# Replacements at a nanobody–cystatin interface, worked one at a time

The target is a cystatin-B-like protein from Myliobatiformes, the stingrays and their relatives. Cystatin B is known as an inhibitor of cysteine proteases. The binder is a nanobody, a single antibody domain that reaches its target mainly through three loops, CDR1 to CDR3. Nothing here was measured at the bench: structures and effects on binding are all computed predictions.

Target sequence: MTNQGTAGGMANTTEANAKIQAIADVVKTAVQEKLGRELEVYQVNSYRSQMVAGTVYFIKILTGPGDECIHIRVMASLPHTGGGIFLHGIEDHKKLCDPITYF

Starting binder sequence: EVQLVESGGGTVQPGGSLRLSCEVSGTSVENSLVGWDRQAPGKQRELVATILGGIVIYYADSVKGRFAISRDKDKNTVYLEMNNLKPEDTAVYYCDVNYHSPDTGQPVESWGQGTQVTVSS

Here is the predicted structure of the unmutated complex.
């Protein structure tokens, strides 16, 4: 838990932007590999973030017709702790209305 | 408070080069999602390049191969090297930073006043 004024250390849900889409794109191949399928739709809808030694991004991604989504967890480490941008987890079979929660 | 100061703009002929600098205070470029945007007269602002944790993660297709973003963590400064400039690159260029507010923990975007780049044919 961070002590920066947010309960549980996660910031509020924030609208997508081109920079968050770029982060999601970095890990897209890893996402597809873990899901065992290719994603023809892969559009960031929203995200939450958490400061650690770097930043963890919990990203809601539209993946299909209607409201099909996944949530992904991406770790962007500080360079002195090893660095890099890595996929840390996926929640498959989410809906657009499902809130982004810690996993 | 976070402040960003862009410099290095100017007027060049097509094919010329410029290096933009952005000095950041109040937050670390190493811990932040940092980039460059531009806005030409009468057009919408567009993302040009983005770096996260020392890793370049985005270039706009229109600048790929010609522009290079980098940062110097010791000077807390972000750079945009622009080569083979074209009239279409004429715009005000803004450095931007996305960081977490120490007061609220929420993500915040800040940018400077911009620096003019003019490529005259």
């Amino acid at each position: 838990m961070t002590n920066q004024g947010t309960a549980g250390g996660m910031a509020n849900t924030t609208e997508a932007n081109a920079k968050i889409q770029a982060i999601a794109d970095v890990v897209k191949t890893a996402v597809q590999e873990k899901l065992g399928r290719e994603l023809e739709v892969y559009q960031v809808n929203s995200y939450r973030s958490q400061m650690v030694a770097g930043t963890v991004y919990f990203i809601k991604i539209l993946t299909g017709p209607g409201d099909e989504c996944i949530h992904i967890r991406v770790m962007a480490s500080l360079p002195h702790t090893g660095g890099g941008i890595f996929l840390h987890g996926i929640e498959d079979h989410k809906k657009l209305c499902d809130p982004i929660t810690y996993f | 408070e976070v402040q960003l100061v862009e410099s290095g703009g100017g007027t060049v002929q097509p094919g010329g080069s410029l290096r933009l600098s952005c000095e950041v205070s109040g937050t670390s470029v190493e811990n932040s999602l940092v980039g460059w945007d531009r806005q030409a007269p009468g057009k919408q602002r567009e993302l040009v390049a983005t770096i996260l944790g020392g890793i370049v993660i985005y270039y706009a297709d229109s600048v790929k191969g010609r522009f290079a973003i980098s940062r110097d963590k010791d000077k807390n400064t972000v750079y945009l090297e622009m080569n083979n400039l074209k009239p279409e690159d004429t715009a005000v260029y803004y450095c931007d930073v996305n960081y977490h507010s120490p007061d609220t923990g929420q993500p915040v975007e800040s940018w400077g006043q911009g620096t003019q780049v003019t490529v005259s044919s």

Both chains are numbered sequentially from the first residue shown, so binder numbers may differ from standard antibody schemes.

The target's site combines a helix (A18, K19, A22, I23, D25, V26), strand residues (among them Y47, S49, M51, T55, Y57, A76 and I85) and loops (including A11, N12, and S77 to P79). Much of it is nonpolar, with K19 as a prominent positive charge.

In the starting model, binder CDR1 places E30 on target P79, N31 on L78, and L33 on K19 and I23. From CDR2, L52, I55, I57 and Y58 cover nonpolar parts of the helix and strands, while T50 meets K19, as does L47 from the framework. In CDR3, D96 and E109 form salt bridges with K19, H100 hydrogen-bonds to S49 and rests on M51, and Q106 sits at A11 and N12.

Each candidate below is compared with the parent, the best design so far. The starting binder is the first parent.

## Q106→H with E109→D

Could Q106→H and E109→D, both in CDR3, cost the binder some of its predicted grip on the target? In the parent, Q106 lies against target A11 and N12 and hydrogen-bonds to the backbone of N12; E109 pairs with K19.

No, the grip is predicted to stay about as before, and the parent is kept. H106 retains those contacts and adds a hydrogen bond to the N12 side chain, while D109 keeps the salt bridge. Binder P107 also reaches Y47. The likely reason is that both replacements preserve the essential chemistry: a polar side chain at 106, an acid at 109.

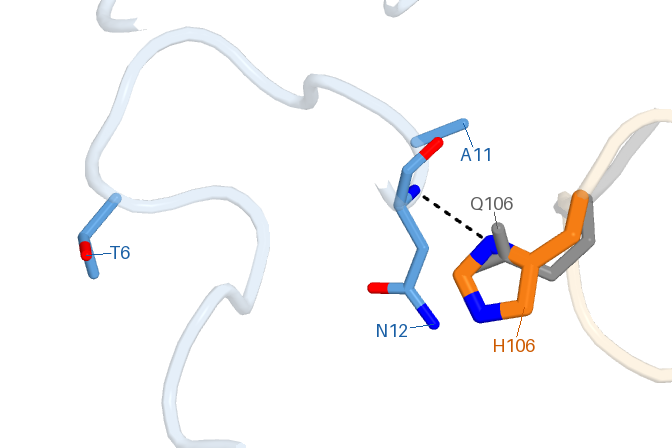
Close-up of Q106→H, with the old side chain in gray, the new one in orange and target residues T6, A11 and N12 in blue. Here and below, any dashes link polar atoms that lie close in one sampled model; the text counts only contacts that most of the models share.

## T104→L

With respect to the target, is the T104→L candidate predicted to bind more tightly than the parent? T104 is in CDR3, at the edge of the site, only grazing target Q4 and G5.

No; binding is predicted to be far weaker, and the parent stays. The model gives no reliable placement for L104, so there are no new contacts to interpret. Leucine does trade a small polar side chain for a larger greasy one, but the contacts do not explain so large a loss.

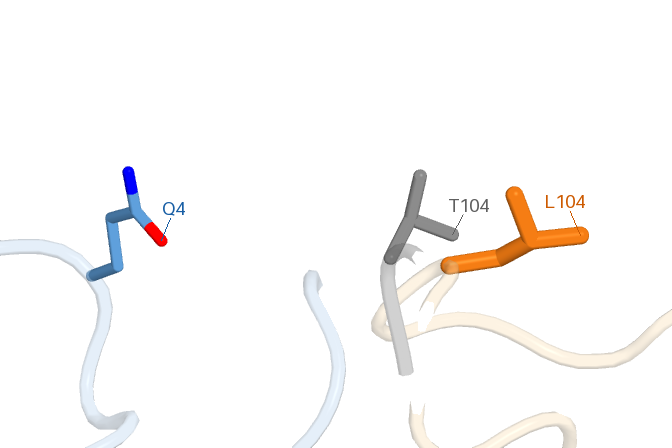
Close-up of T104→L, with target residue Q4.

## L33→N with G53→D

How would you describe the predicted impact of L33→N in CDR1 and G53→D in CDR2? L33 rests on the target helix at K19 and I23. G53 only skims P79.

Strongly negative, most likely; the parent is unchanged. N33 still lies on K19, and its backbone hydrogen-bonds to that residue, but the contact with I23 is gone. D53 comes no closer than a light brush with A76, S77 and P79, and N98 gains a hydrogen bond to K19. A plausible reason is that polar asparagine is a poor substitute for leucine beside I23, though the share owed to D53 cannot be separated.

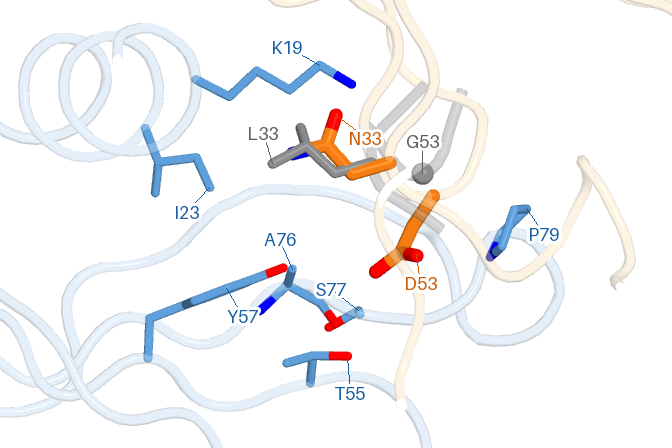
Close-up of L33→N and G53→D, with target residues K19, I23, T55, Y57, A76, S77 and P79.

## T104→Q with Q106→I

Is predicted binding enhanced by the candidate carrying T104→Q and Q106→I in CDR3? T104 skims target Q4 and G5; Q106 touches A11 and N12 and hydrogen-bonds to the N12 backbone.

No, it is predicted to be greatly diminished, so the parent stays. Q104 merely grazes T6, and I106 has no lasting contact with the target. New contacts from N98 to K19 and from P107 to A11 do not make up the difference. Isoleucine's side chain cannot hydrogen-bond, which probably contributes, but position 104 changed too.

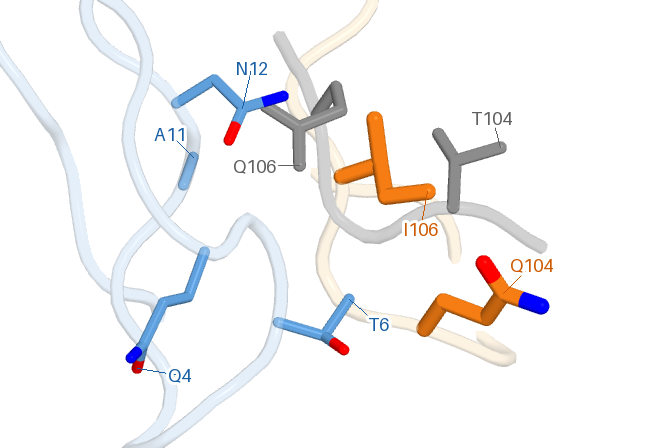
Close-up of T104→Q and Q106→I, with target residues Q4, T6, A11 and N12.

## N31→E with I57→K

Imagine a version of this binder that differs from the parent only by N31→E in CDR1 and I57→K in CDR2. How would its predicted affinity compare? N31 sits on target L78, and I57 on A22, I23 and V26 of the helix.

Higher than the parent's, by a plain margin, according to the prediction: this candidate becomes the new parent. Surprisingly, E31 now only brushes L78, and K57 has no steady contact at all. The whole pose shifts. L52 moves onto K19 and A22 but leaves A76, the backbone of G54 pairs with that of S77, and L47 and I55 give up their contacts with K19 and G84. The contacts do not show which replacement helps, or why.

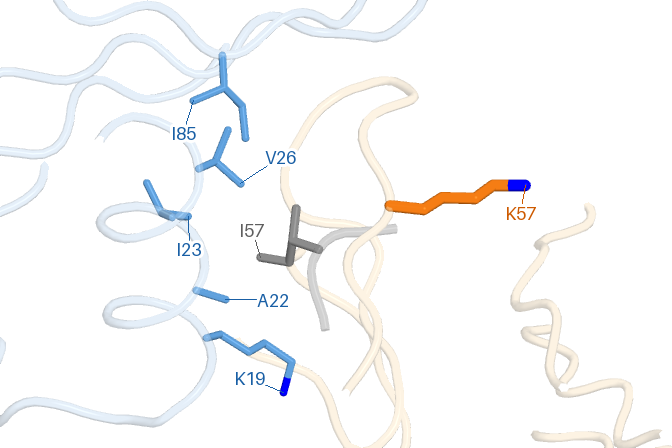
Close-up of I57→K, with target residues K19, A22, I23, V26 and I85.

## G35→Q with G54→N

Label the G35→Q, G54→N candidate as a predicted gain, loss or neutral. G35, at the end of CDR1, comes near target K19. G54, in CDR2, pairs backbone to backbone with S77.

Loss, and a large one by prediction; the parent stays. Neither new residue is placed reliably, so the contacts cannot be compared. Glycine has no side chain, so the added bulk may be hard to fit at one or both positions.

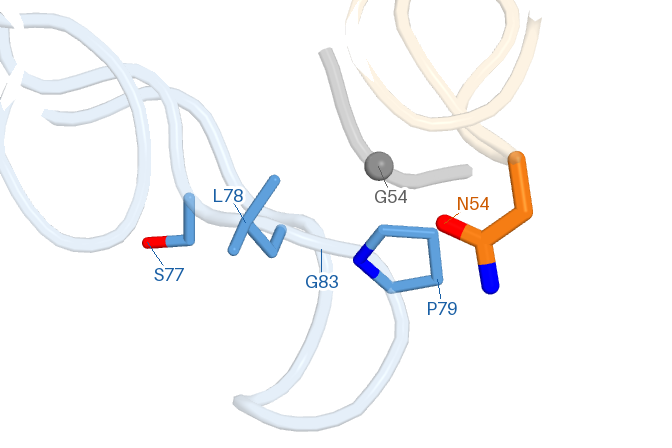
Close-up of G54→N, laid onto the earlier design's pose, with target residues S77, L78, P79 and G83.

## S101→A

Could S101→A, in CDR3, cost the binder some of its predicted grip? S101 has no steady contact with the target.

No, the grip is predicted to stay about the same, and the parent is retained. A101 is equally clear of the target, although E30 now settles on P79. The small change in side chain, away from the target, plausibly leaves little to gain or lose.

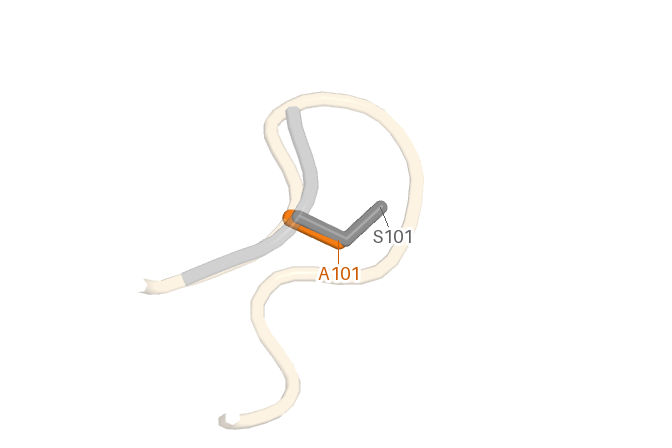
Close-up of S101→A, where no target residue is close enough to be drawn.

## T50→I with Y58→R

With respect to the target, is the candidate with T50→I and Y58→R, both in CDR2, predicted to bind more tightly than the parent? T50 lies against K19, and Y58 against A22.

No; binding is predicted to be weaker, and the parent remains. I50 keeps its place at K19, but R58 only skims A22, D25 and V26. V56 loses G84, while E30, N98 and E109 all pick up contacts, the last a salt bridge with K19. Losing tyrosine's aromatic ring at A22 may outweigh these additions, though the two replacements were not tested apart.

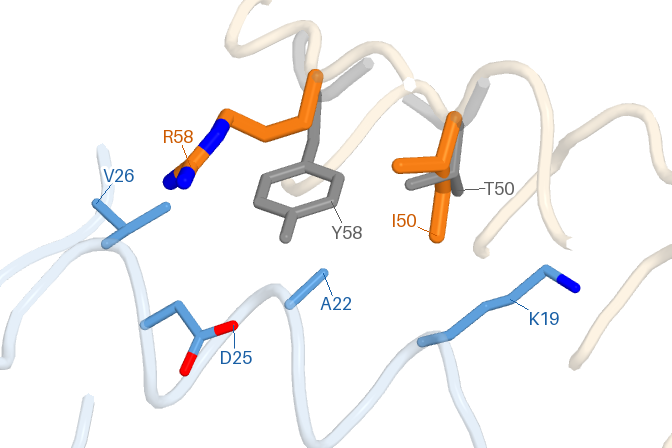
Close-up of T50→I and Y58→R, with target residues K19, A22, D25 and V26.

## L33→M

How would you describe the predicted impact of L33→M in CDR1? L33 covers K19 and I23 on the target helix.

Negligible, most likely, so the parent does not change. M33 covers the same two residues. Methionine, like leucine, is nonpolar and of similar size, which probably explains the even result.

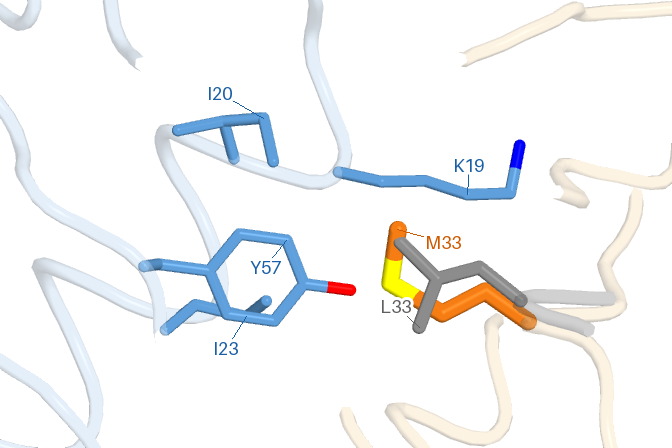
Close-up of L33→M, with target residues K19, I20, I23 and Y57.

## E30→D with T104→I

Is predicted binding enhanced by the candidate carrying E30→D in CDR1 and T104→I in CDR3? In this parent, E30 lightly touches L78 and P79, and T104 has no steady contact.

No, it is predicted to be greatly diminished; the parent stays. D30 rests on P79, I104 touches nothing steadily, and Y58 reaches D25. Elsewhere, L52 leaves K19, and the backbone pairings of G54 with S77 and I55 with G83 disappear. Those losses fit a weaker interface, but do not reveal which replacement causes them.

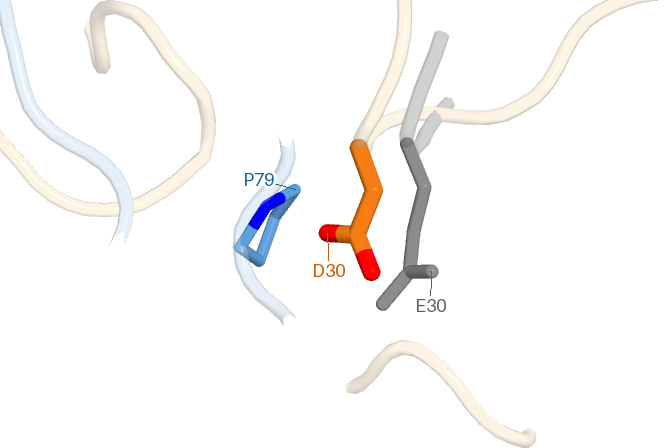
Close-up of E30→D, with target residue P79.

## G53→F with S101→A

Imagine a version of this binder that differs from the parent only by G53→F in CDR2 and S101→A in CDR3. How would its predicted affinity compare? G53 only skims A76, S77, G83 and I85, and S101 does not touch the target.

Higher, by a plain margin in the prediction, and this candidate becomes the parent. F53 settles among G54, T55, Y57, A76 and L78. E30 and I55 meet P79, and E31 meets L78, while L52 leaves K19 and A22 and the G54–S77 backbone pairing is lost. S101→A alone was neutral on the same parent, so F53 probably supplies the gain, its aromatic ring filling space that glycine leaves empty.

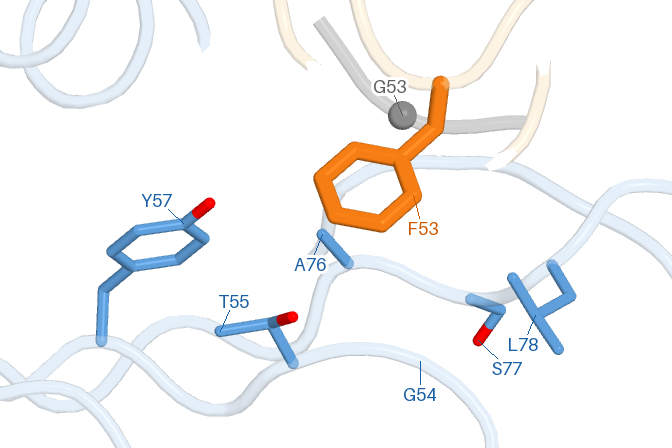
Close-up of G53→F, with target residues G54, T55, Y57, A76, S77 and L78.

## F53→Y with Y58→D

Label the candidate with F53→Y and Y58→D, both in CDR2, as a predicted gain, loss or neutral. F53 has the contacts just described; Y58 lies on A22 and D25 and hydrogen-bonds to D25.

Loss, and a large one by prediction; the parent is kept. Y53 hydrogen-bonds to T55 and Y57 and still covers Y57 and A76, but no longer G54 or L78. D58 only grazes A22. One likely reason is that D58 replaces a useful aromatic ring with a negative charge near the target's own acid, D25. How much Y53 contributes is unclear.

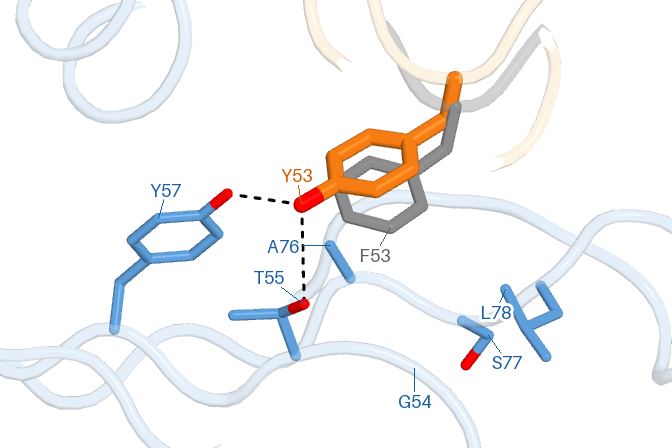
Close-up of F53→Y, with target residues G54, T55, Y57, A76, S77 and L78.

## T104→L on the current parent

Could T104→L, now made in a changed binder, cost some of the predicted grip? T104 again brushes target Q4 and G5.

Yes, the grip is predicted to loosen greatly, and the parent stays. L104 skims only Q4, and N98 loses its contact with K19. These changes look too modest to explain the size of the loss, but the outcome repeats the one seen in the starting binder.

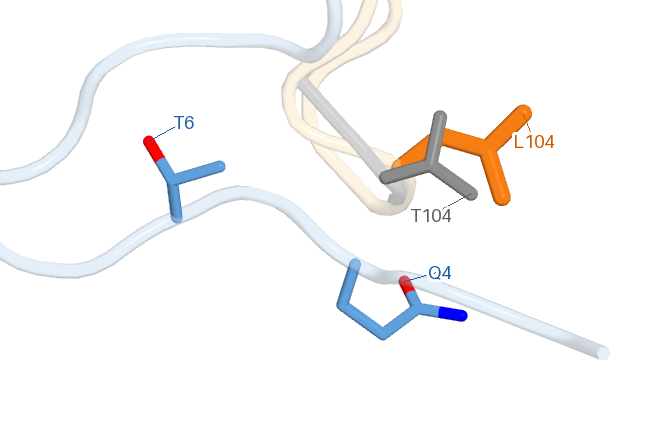
Close-up of T104→L on the current parent, with target residues Q4 and T6.

## E30→D

With respect to the target, is the E30→D candidate predicted to bind more tightly than the parent? E30, in CDR1, rests against P79.

Yes, it is predicted to bind more tightly, by a plain margin, and it becomes the parent. D30 makes the same contact with P79. Aspartate keeps the charge on a shorter side chain, but the contacts do not show why that helps. The result does cast more suspicion on T104→I in the earlier pair, although the parents differ.

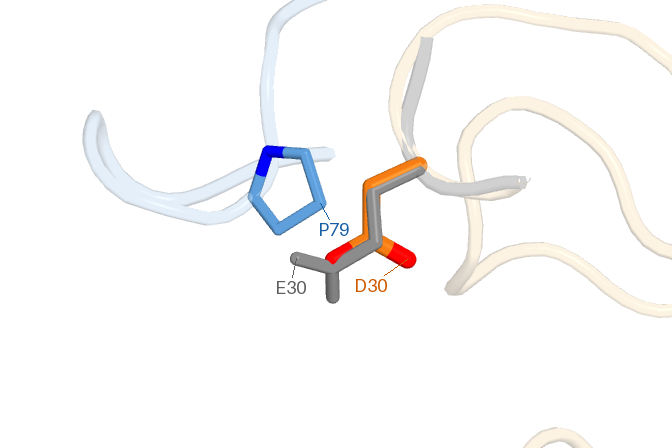
Close-up of E30→D, with target residue P79.

## F53→G with P107→L

How would you describe the predicted impact of F53→G in CDR2 and P107→L in CDR3? F53 covers G54, T55, Y57, A76 and L78; P107 touches T14 and Y47.

Strongly negative, most likely, so the parent stays. G53 keeps only a backbone pairing with G84, while L107 holds Y47 and exchanges T14 for Y57. L52 and I55 gain some contacts, but L33 loses I23, I55 loses P79 and V56 loses V26. Removing the aromatic side chain at 53 is the likeliest cause, with some doubt because L107 came with it.

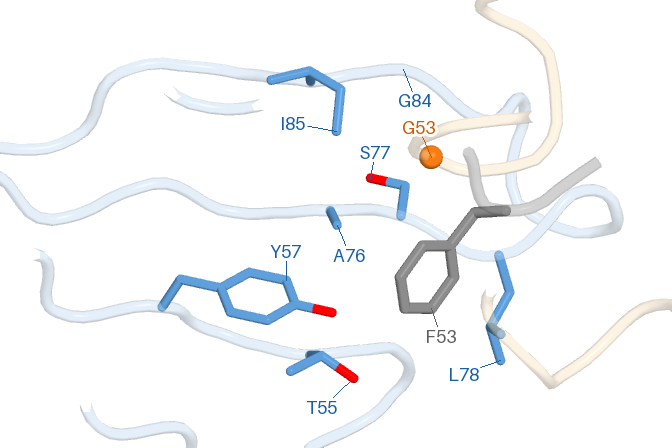
Close-up of F53→G, with target residues T55, Y57, A76, S77, L78, G84 and I85.

## V34→E with D96→S

Is predicted binding enhanced by the candidate carrying V34→E in CDR1 and D96→S in CDR3? V34 just reaches K19, and D96 forms a salt bridge with it.

No, it is predicted to be diminished, and the parent is retained. S96 manages a hydrogen bond to K19, while E34 still only skims it. N98 and E109 add polar contacts with K19, but E31 loses L78 and F53 loses G54 and L78. Serine has no charge to offer the lysine, a probable part of the loss, though E34 may also matter.

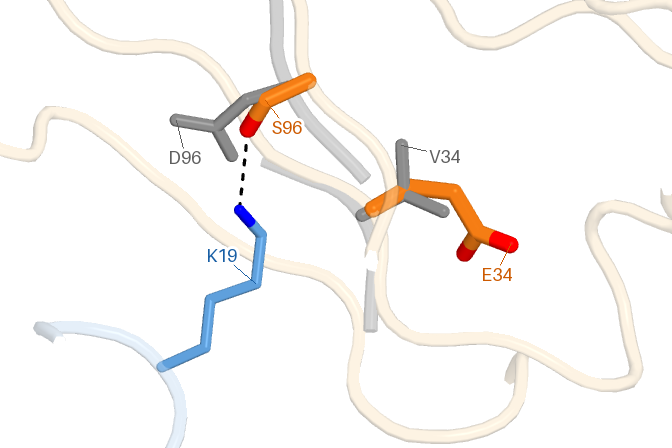
Close-up of V34→E and D96→S, with target residue K19.

## N98→D with Q106→E

Imagine a version of this binder that differs from the parent only by N98→D and Q106→E, both in CDR3. How would its predicted affinity compare? N98 lies on K19; Q106 touches A11 and N12 and hydrogen-bonds to the N12 backbone.

Comparable, roughly unchanged by prediction, so the parent stands. D98 adds a salt bridge with K19 and a hydrogen bond to N17. E106 keeps the old contacts and adds a hydrogen bond to the N12 side chain, and H100 reaches T55. K19 already has an acidic partner in D96, so another may add little.

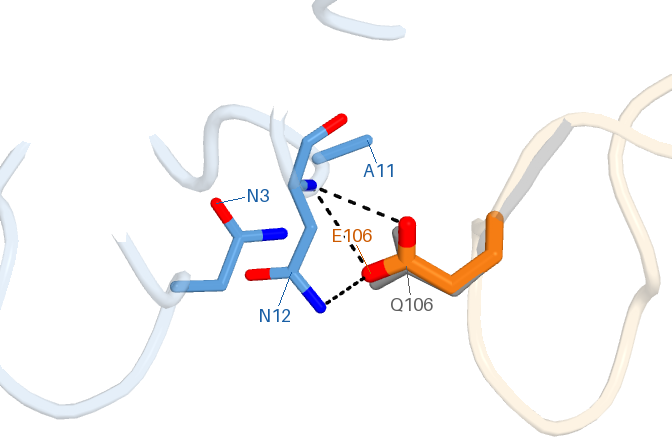
Close-up of Q106→E, with target residues N3, A11 and N12.

## The final design

The best design carries N31→E, I57→K, G53→F, S101→A and E30→D, and its predicted binding is far stronger than the starting binder's.

Final binder sequence: EVQLVESGGGTVQPGGSLRLSCEVSGTSVDESLVGWDRQAPGKQRELVATILFGIVKYYADSVKGRFAISRDKDKNTVYLEMNNLKPEDTAVYYCDVNYHAPDTGQPVESWGQGTQVTVSS

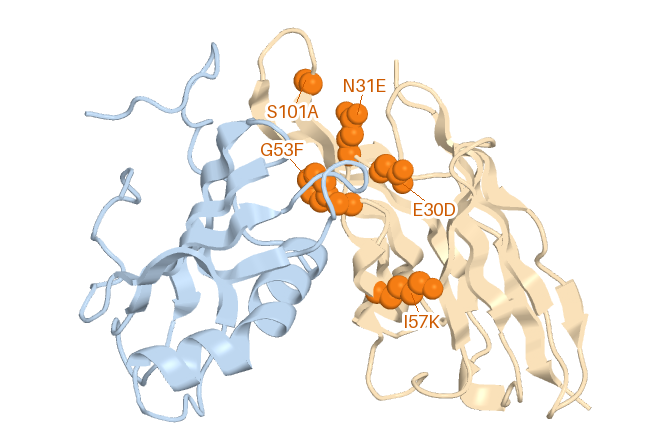
The whole final complex, with the target in pale blue, the binder in pale orange and the side chains that differ from the start as orange spheres.

## What this target wants from a binder

The predictions favor a nonpolar CDR surface with a few well-placed polar and charged groups. Position 53 wants a large aromatic side chain: phenylalanine covers T55, Y57, A76 and L78, and returning to glycine, alongside P107→L, came with a large predicted loss. Tyrosine there remains unresolved, because it was tried only with Y58→D. Position 33 favors leucine or methionine against I23; asparagine appeared only in a losing pair. Position 58 seems best left as tyrosine, since arginine and aspartate both came with losses, though never alone.

Around K19, an acid at 96 is favored, while extra negative charge at 98 brings no clear benefit. Position 106 suits a side chain that can hydrogen-bond near N12: glutamine, histidine and glutamate all fit, whereas isoleucine came with a large loss in a pair. L52, I55 and V56 add nonpolar cover in the final model, but were never varied.

Some lessons rest on outcomes more than on contacts. Aspartate at 30 is favored over glutamate, and E31 with K57 helped as a pair, for reasons the models do not make plain. Threonine at 104 should stay: leucine alone was predicted to be far worse in two different parents, and glutamine and isoleucine fared no better in pairs. It is also prudent to keep the glycines at 35 and 54, which were replaced only together, with a large predicted loss. A position with little contact is not necessarily free to change.